Minibinder variants against a Clupeocephala B30.2/SPRY domain-containing protein

The target was a B30.2/SPRY domain-containing protein from Clupeocephala.

Target sequence: MGNKCSLKIIQQFAVEVILDPDTANPYLVLSRDGKQVHHADVRQKLSDNPNRFDVCFNVLGKQGFSSGKFYFEVQVQDKTDWTVGVAKESSERKGNITLSPEDGFWTIWLRNEDEYEAIDYPSVHLSVKSQLQKVGVFVDYEGGMVSFYDADTADHLYTFSDCNFTEKLLPYFSPCTNDDGENSLVSLTSRTPLNLLRFVAFQ

Starting binder sequence: DKKEKDEFFKKIKEILYKKGPEFVSKNIKSNKDAVEFLEKSGELKEEKDKILFKKYKNQILRNEKISQYIKLLRKKYKELQQ

The predicted pose of the binder on its target:
């Protein structure tokens, strides 16, 4: 029953996500169109502000949502570590960030190439047969749900249910750092396209 | 308390730093590994720290910075082998 028809319906709620440079940790580099982010080894000289993540390598989407249904896709192809989801507008920006619904985060993450988890209480291991290339994120605000999909296969990955949303929700991203694995320049060159989280305009 | 949590998580980072990139690369590949290490290793010596560990154990498992720091230490080890 969880067939590809369900994802096609959800994709009708697609929104454009533009990353908010005012929230970006100083080690994150955003593309000019605000649709790509990667971690760099050099801290950028950016103004401090109350909305900027100062410790964790995170960034938010600029537009938030406080009603209705919305969907976005994130290209995560060939990345070994990332975090994707939504956060409430009032979520903590400074210091250490715990990713739980209780703290206003509804996320899944990849660590170490193959350790997929939904960061719930308790966290849930996600069985993914092949490395995800594109992650779909769906929010039903009134229904109190955040759902995650493999956007290439239409497989449902996880749903946070019974969420009591009371404020604006913002797309949430971490490209994490990259694992250089190798010393050689060839490895660094091969990893440059792999370091990007990219939003996909949905057609 | 946010101050209490931030100070405790800083102590966790300091423990991992003292163990160094080689130890972390070989033994602590995830937040779960870090929790098991902190529970079993004796590195949390004071009773206050043991109480805080029990209080924050589930938050350690979900902590974004710890997962990112583990990755940074593993990257550093690979660089040192070069």
């Amino acid at each position: 029953m969880g067939n590809k028809c369900s994802l096609k319906i959800i994709q009708q709620f697609a929104v454009e996500v533009i990353l908010d440079p005012d929230t970006a940790n100083p080690y994150l580099v955003l593309s000019r169109d605000g649709k790509q982010v990667h971690h760099a080894d050099v801290r950028q000289k950016l103004s401090d502000n109350p909305n900027r993540f100062d410790v964790c390598f995170n960034v938010l989407g600029k537009q938030g949502f406080s009603s209705g249904k919305f969907y976005f896709e994130v290209q995560v192809q060939d990345k070994t570590d990332w975090t994707v989801g939504v956060a409430k507008e009032s979520s903590e920006r400074k210091g250490n960030i715990t990713l739980s619904p209780e703290d206003g985060f509804w996320t899944i993450w990849l660590r170490n190439e193959d350790e997929y988890e939904a960061i719930d209480y308790p966290s849930v291991h996600l069985s993914v047969k092949s490395q995800l290339q594109k992650v779909g994120v769906f929010v039903d605000y009134e229904g109190g749900m955040v759902s995650f999909y493999d956007a290439d296969t239409a497989d449902h990955l996880y749903t946070f249910s019974d969420c009591n949303f009371t404020e604006k929700l913002l797309p949430y991203f971490s490209p994490c750092t990259n694992d250089d694995g190798e010393n050689s320049l060839v490895s660094l060159t091969s990893r440059t396209p792999l370091n990007l989280l990219r939003f996909v305009a949905f057609q | 308390d946010k101050k209490e949590k931030d100070e405790f998580f800083k102590k966790i980072k300091e423990i991992l730093y003292k163990k160094g990139p080689e130890f972390v690369s070989k033994n602590i590949k995830s937040n779960k590994d870090a929790v098991e290490f902190l529970e079993k290793s004796g590195e949390l010596k004071e009773e206050k720290d043991k109480i805080l560990f029990k209080k924050y154990k589930n938050q350690i498992l979900r902590n974004e910075k710890i997962s990112q720091y583990i990755k940074l230490l593993r990257k550093k080890y690979k660089e040192l082998q070069q």

All structures and binding outcomes reported here were computed by a model, and none was measured.

(1) The first variant combined N58D and Q59K in binder helix 4, where Asn58 had hydrogen-bonded to and rested against target Tyr121, and Gln59 had lain against target Thr98. Predicted binding was greatly diminished, and the starting design remained the running best. The model could not place the variant reliably, so contacts did not explain the loss.

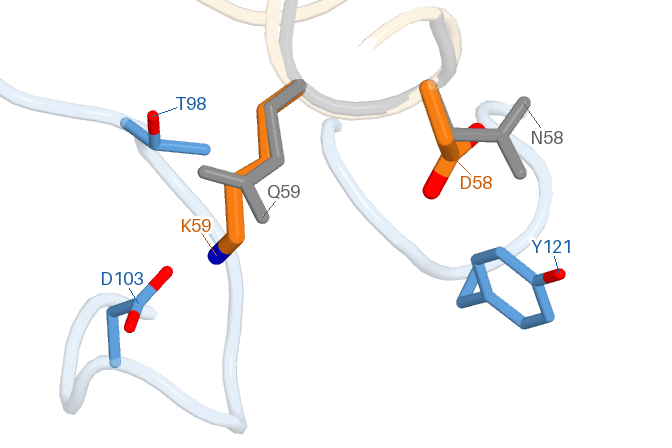
Q59K and N58D laid onto the earlier design's pose, with old side chains gray, new ones orange, and target Thr98, Asp103 and Tyr121 blue. Dashes in these pictures mark polar contacts in a single prediction; only those that persist from model to model count as bonds in the text.

(2) K29L and N63F altered two binder loop residues. The Lys29 backbone had hydrogen-bonded to target Asn112, while Asn63 had grazed target Asn96, Ile97, Thr98 and Trp109. Modelled association was disfavored relative to the running best, and both mutations were dropped. No dependable binding geometry emerged. A phenyl ring may have crowded the target loop, but its effect was not isolated.

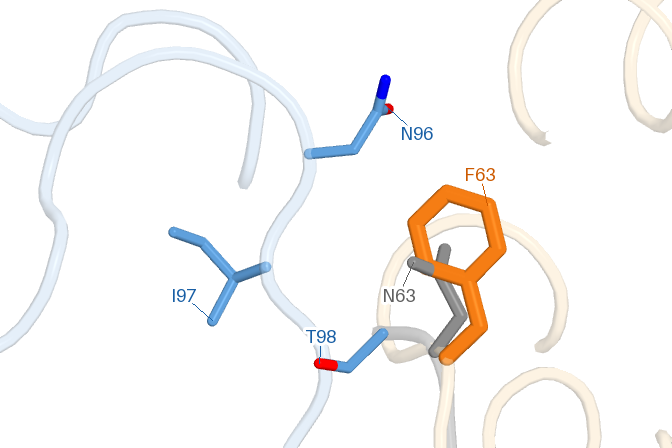
N63F beside target Asn96, Ile97 and Thr98.

(3) Q68E in helix 5 was paired with Q82K at the binder's C-terminus. Gln68 had packed against target Phe57 and hydrogen-bonded to its backbone and to Ser174; Gln82 had no lasting contact. Predicted affinity fell sharply, and the pair was discarded. The bound arrangement was uncertain. Q68E seemed the likelier cause, since glutamate adds a charge and lacks the amide's hydrogen-bond donor.

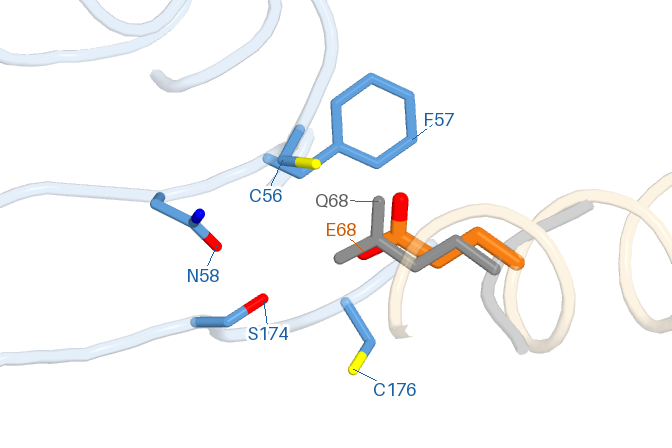
Q68E with target Phe57, Asn58 and Ser174.

(4) N63S alone shortened the binder loop residue that had brushed target Asn96 to Thr98 and Trp109. According to the model, it likely enhanced binding by a large margin, and the variant became the running best. Ser63 hydrogen-bonded to target Asn96, although binder Lys65 lost its bond to the target Val55 backbone. A small polar side chain probably fitted more easily against this target loop.

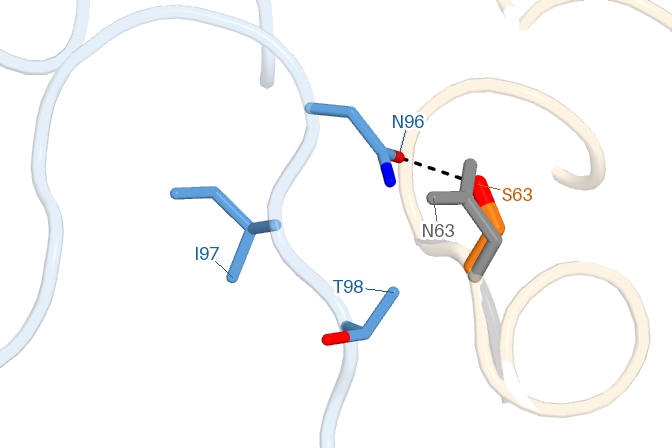
N63S beside target Asn96, Ile97 and Thr98.

(5) K10N and K71Q replaced two binder lysines. Lys10 in helix 1 had no stable contact, whereas Lys71 in helix 5 had hydrogen-bonded to target Thr80 and formed salt bridges with Asp81 and Asp179. The pair made for a better predicted binder and was carried forward. Gln71 hydrogen-bonded to target Asp81 and Thr177 and packed against both and Cys176, while Asn10 remained unengaged. The amide's close fit may have outweighed the lost salt bridges, though neither mutation was tested alone.

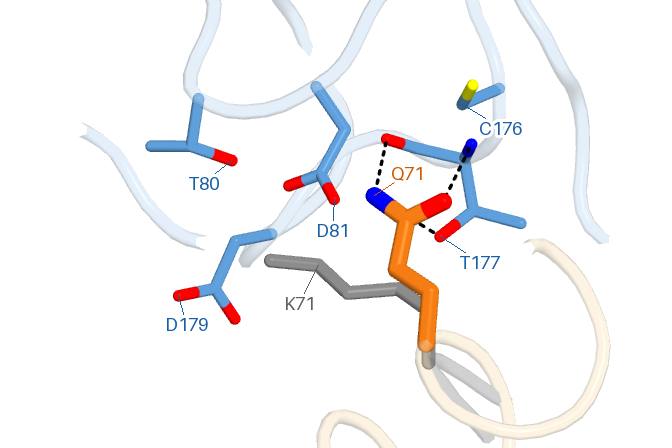
K71Q among target Thr80, Asp81, Cys176, Thr177 and Asp179.

(6) Q59S was combined with E64Y. Binder Gln59 had rested on target Thr98. Glu64, in helix 5, had hydrogen-bonded to target Thr83 and Tyr172, formed a salt bridge with Arg111 and paired backbones with Ile97. Computed binding was severely diminished, and the variant was set aside. It had no trustworthy placement, but tyrosine plausibly could not replace a compact carboxylate held by three residues on the target's strands.

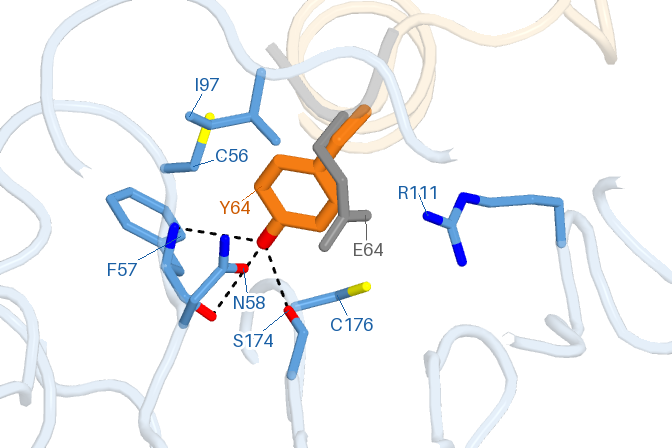
E64Y with target Cys56, Ile97, Arg111 and Ser174.

(7) S63L replaced the binder serine that had hydrogen-bonded to target Asn96. Predicted association was strongly disfavored relative to the running best, so serine stayed. Leu63 leaned on Asn96 without bonding to it, and binder Gln59 lost contact with target Thr98. Together with the Phe63 variant, this suggested that the site tolerated hydrophobic bulk poorly.

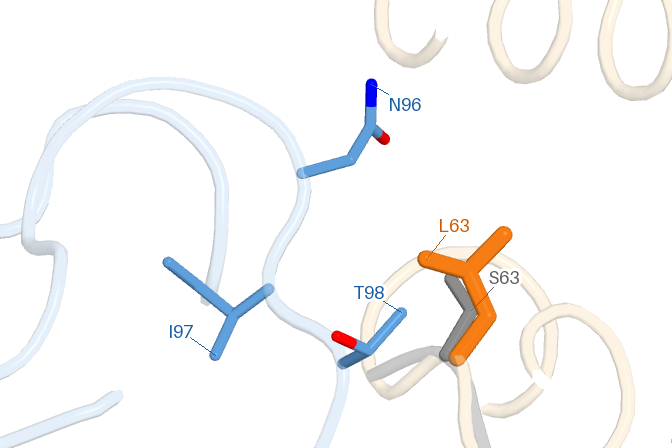
S63L beside target Asn96, Ile97 and Thr98.

(8) F37Y added a hydroxyl to a residue in binder helix 3 that had no sustained contact with the target. Predicted affinity was preserved, and the mutation was not retained. Tyr37 also stayed clear of the target, presumably leaving the hydroxyl nothing to contribute.

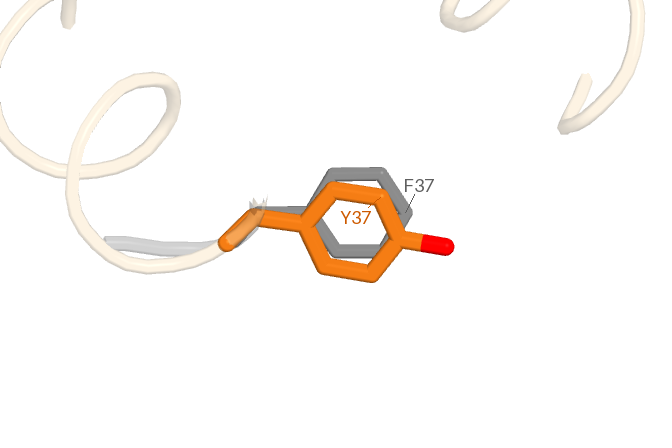
F37Y, with no target residue near enough to be drawn.

(9) K75R changed the helix 5 residue that had formed a salt bridge with target Asp41. The model indicated little likely effect on binding, and lysine was kept. Arg75 maintained the bridge, touched target Asn178 and hydrogen-bonded to its backbone. Either positive side chain apparently served, with no evident benefit from the added contacts.

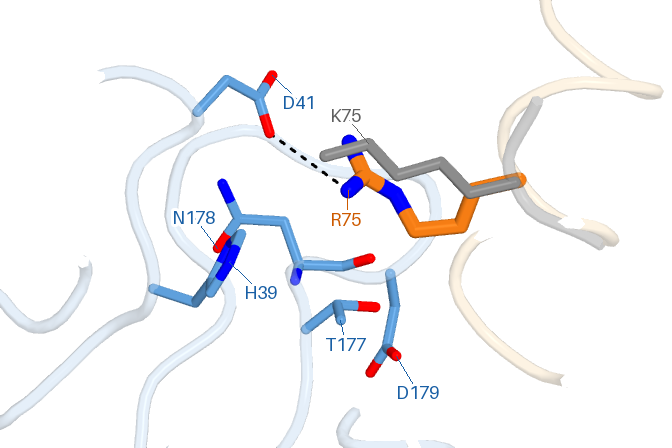
K75R with target Asp41, Asn178 and Asp179.

(10) K65A trimmed a helix 5 lysine that had lain against target Val55 and Asn96. It made for a better binder in the model, and this variant became the running best. Ala65 still touched Asn96 and gained a backbone-to-backbone hydrogen bond with target Ile97. In binder helix 1, Lys5 gained bonds to target Asn96 and Thr98, and Asp6 to Asn96, while Ser63 lost its own. Removing the long side chain may have let the target loop settle between the two helices.

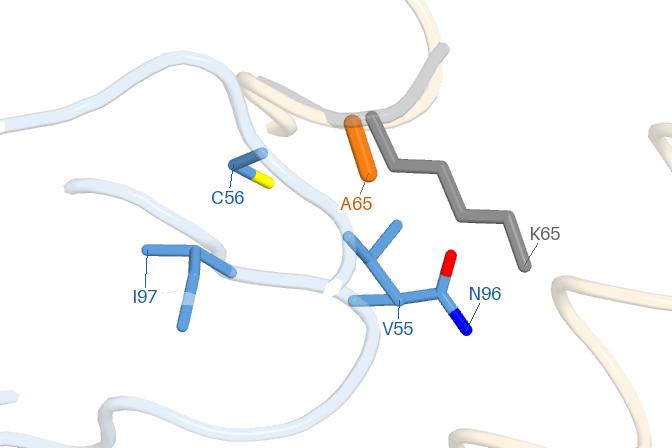
K65A among target Val55, Cys56, Asn96 and Ile97.

(11) K5M was paired with the reversion S63N. Binder Lys5 had hydrogen-bonded to target Thr98 and the Asn96 backbone, and Ser63 by now only skimmed Ile97, Thr98 and Trp109. Predicted binding was preserved, and neither mutation was adopted. Met5 made no lasting contact, while Asn63 hydrogen-bonded to Asn96. Serine's earlier advantage may have depended on its surroundings, or the two mutations may have offset each other.

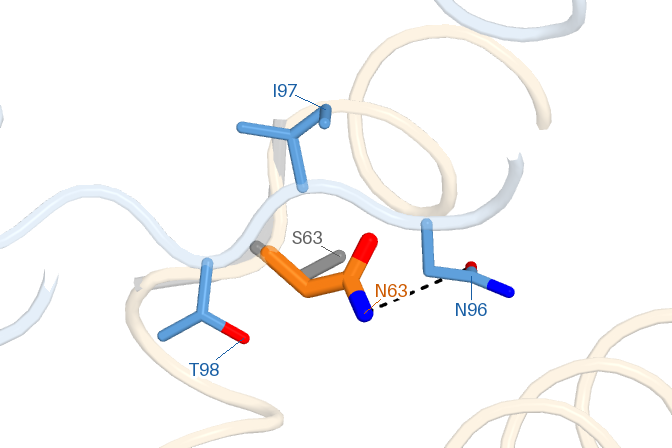
S63N beside target Asn96, Ile97 and Thr98.

(12) Q71Y replaced the binder glutamine that had hydrogen-bonded to target Asp81 and the Thr177 backbone and packed against Cys176. Modelled association was heavily disfavored relative to the running best, and glutamine was retained. Tyr71 merely rested on Thr177. The rigid ring probably could not reproduce the amide's two bonds.

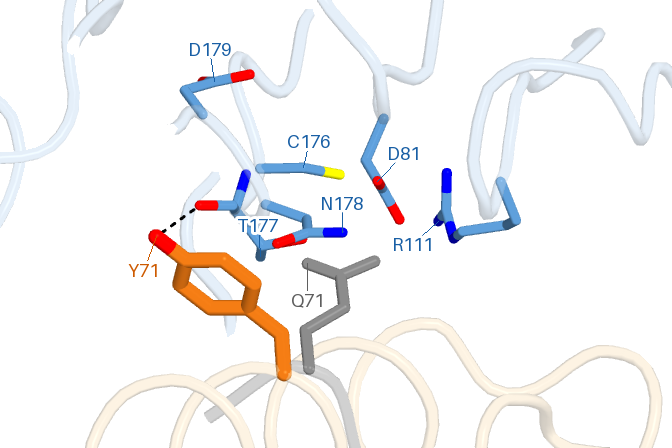
Q71Y with target Asp81, Cys176 and Thr177.

(13) K13A and E64L removed two binder charges. Lys13 had hydrogen-bonded to target Asn96, and the Glu64 carboxylate had engaged Thr83, Tyr172 and Arg111. Computed affinity dropped steeply, and the pair was rejected. Leu64 kept the backbone bond to target Ile97 and packed against Cys56 and Leu99, but lost all three polar partners. Ala13 made no steady contact, and other helix 1 bonds disappeared. Packing seemed a poor substitute for the carboxylate, although K13A may have contributed.

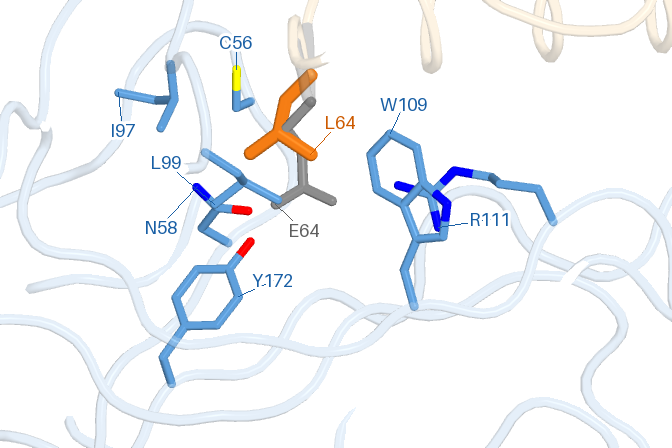
E64L among target Cys56, Ile97, Leu99, Arg111 and Tyr172.

(14) L72V shortened a helix 5 residue that had packed against target Phe57 and Thr177. By the model's account it likely left binding unchanged, and leucine was kept. Val72 reached only Phe57, suggesting that hydrophobic contact with this ring was sufficient.

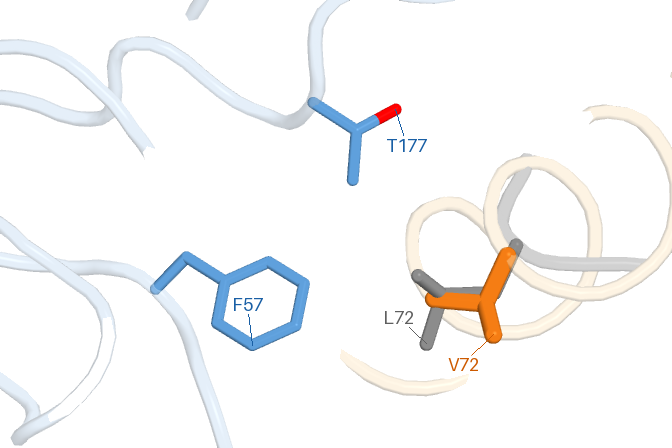
L72V with target Phe57 and Thr177.

(15) E64R alone reversed the charge of the binder residue that had bonded to target Thr83, Tyr172 and Arg111. It made for a far worse predicted binder and was not carried forward. Arg64 lost those partners and hydrogen-bonded to target Ser174, which binder Gln68 no longer held. As with leucine, the backbone bond to Ile97 survived. All three substitutions at this position were consistent with a need for an acidic hydrogen-bond acceptor near Arg111.

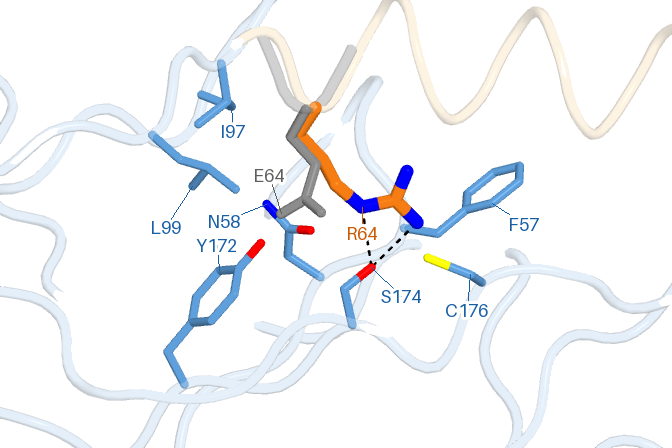
E64R among target Ile97, Leu99, Tyr172 and Ser174.

(16) K3E and N58D placed acidic side chains at two binder positions that had no stable target contact in the running best. Modelled binding was preserved, and the pair was not adopted. Glu3 stayed unengaged, Asp58 lay against target Tyr121, and binder Lys2 lost its bond to the target Lys94 backbone. Tolerance of Asp58 pointed to Q59K as the liability in the first variant, though the background had since changed.

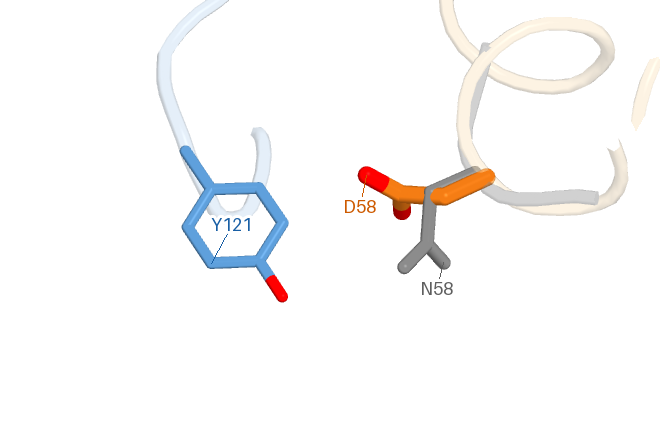
N58D beside target Tyr121.

(17) K5P and D6Q altered binder helix 1, where Lys5 had hydrogen-bonded to target Asn96 and Thr98, and Asp6 to Asn96. Predicted association was on par with the running best, which was kept. Pro5 made no persistent contact, while Gln6 packed against target Gly95 and Asn96 and bonded to the latter's backbone. The helix 1 contacts appeared exchangeable, and proline may have been tolerated because it sat near the start of the helix.

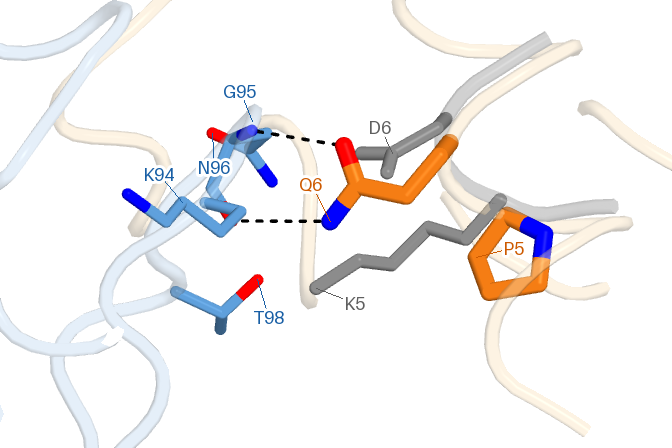
K5P and D6Q with target Lys94, Gly95, Asn96 and Thr98.

The best design overall was variant 10, which carried K10N, N63S, K65A and K71Q. It had a confidently modelled interface and was predicted to bind far better than the start.

Final binder sequence: DKKEKDEFFNKIKEILYKKGPEFVSKNIKSNKDAVEFLEKSGELKEEKDKILFKKYKNQILRSEAISQYIQLLRKKYKELQQ

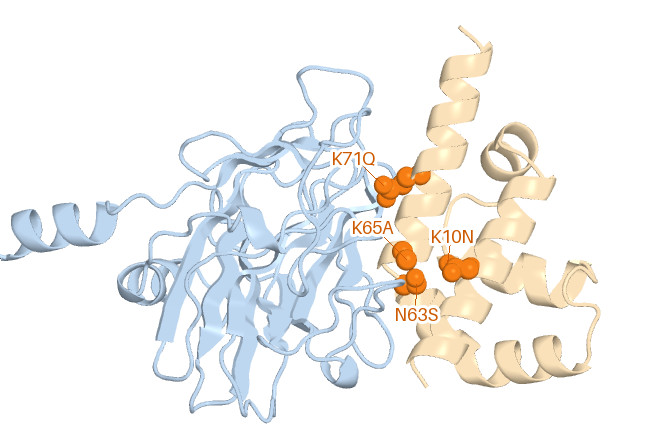
The whole final complex, with the target pale blue, the binder pale orange and side chains that differ from the start as orange spheres.

The predictions favored an interface centred on polar side chains in binder helix 5: glutamate at 64 for target Thr83, Tyr172 and Arg111, glutamine at 71 for Asp81 and Thr177, and probably glutamine at 68 for Phe57 and Ser174. Beside the target's Asn96 loop, they favored alanine at binder position 65 and a small polar residue at 63, with Gln59 tentatively worth keeping against target Thr98. They allowed leucine or valine at 72 against target Phe57, lysine or arginine at 75 opposite target Asp41, and some variety early in helix 1. The changes they argued against were hydrophobic bulk at 63, an aromatic ring at 71, loss or reversal of the charge at 64 and, less certainly, an acid at 68.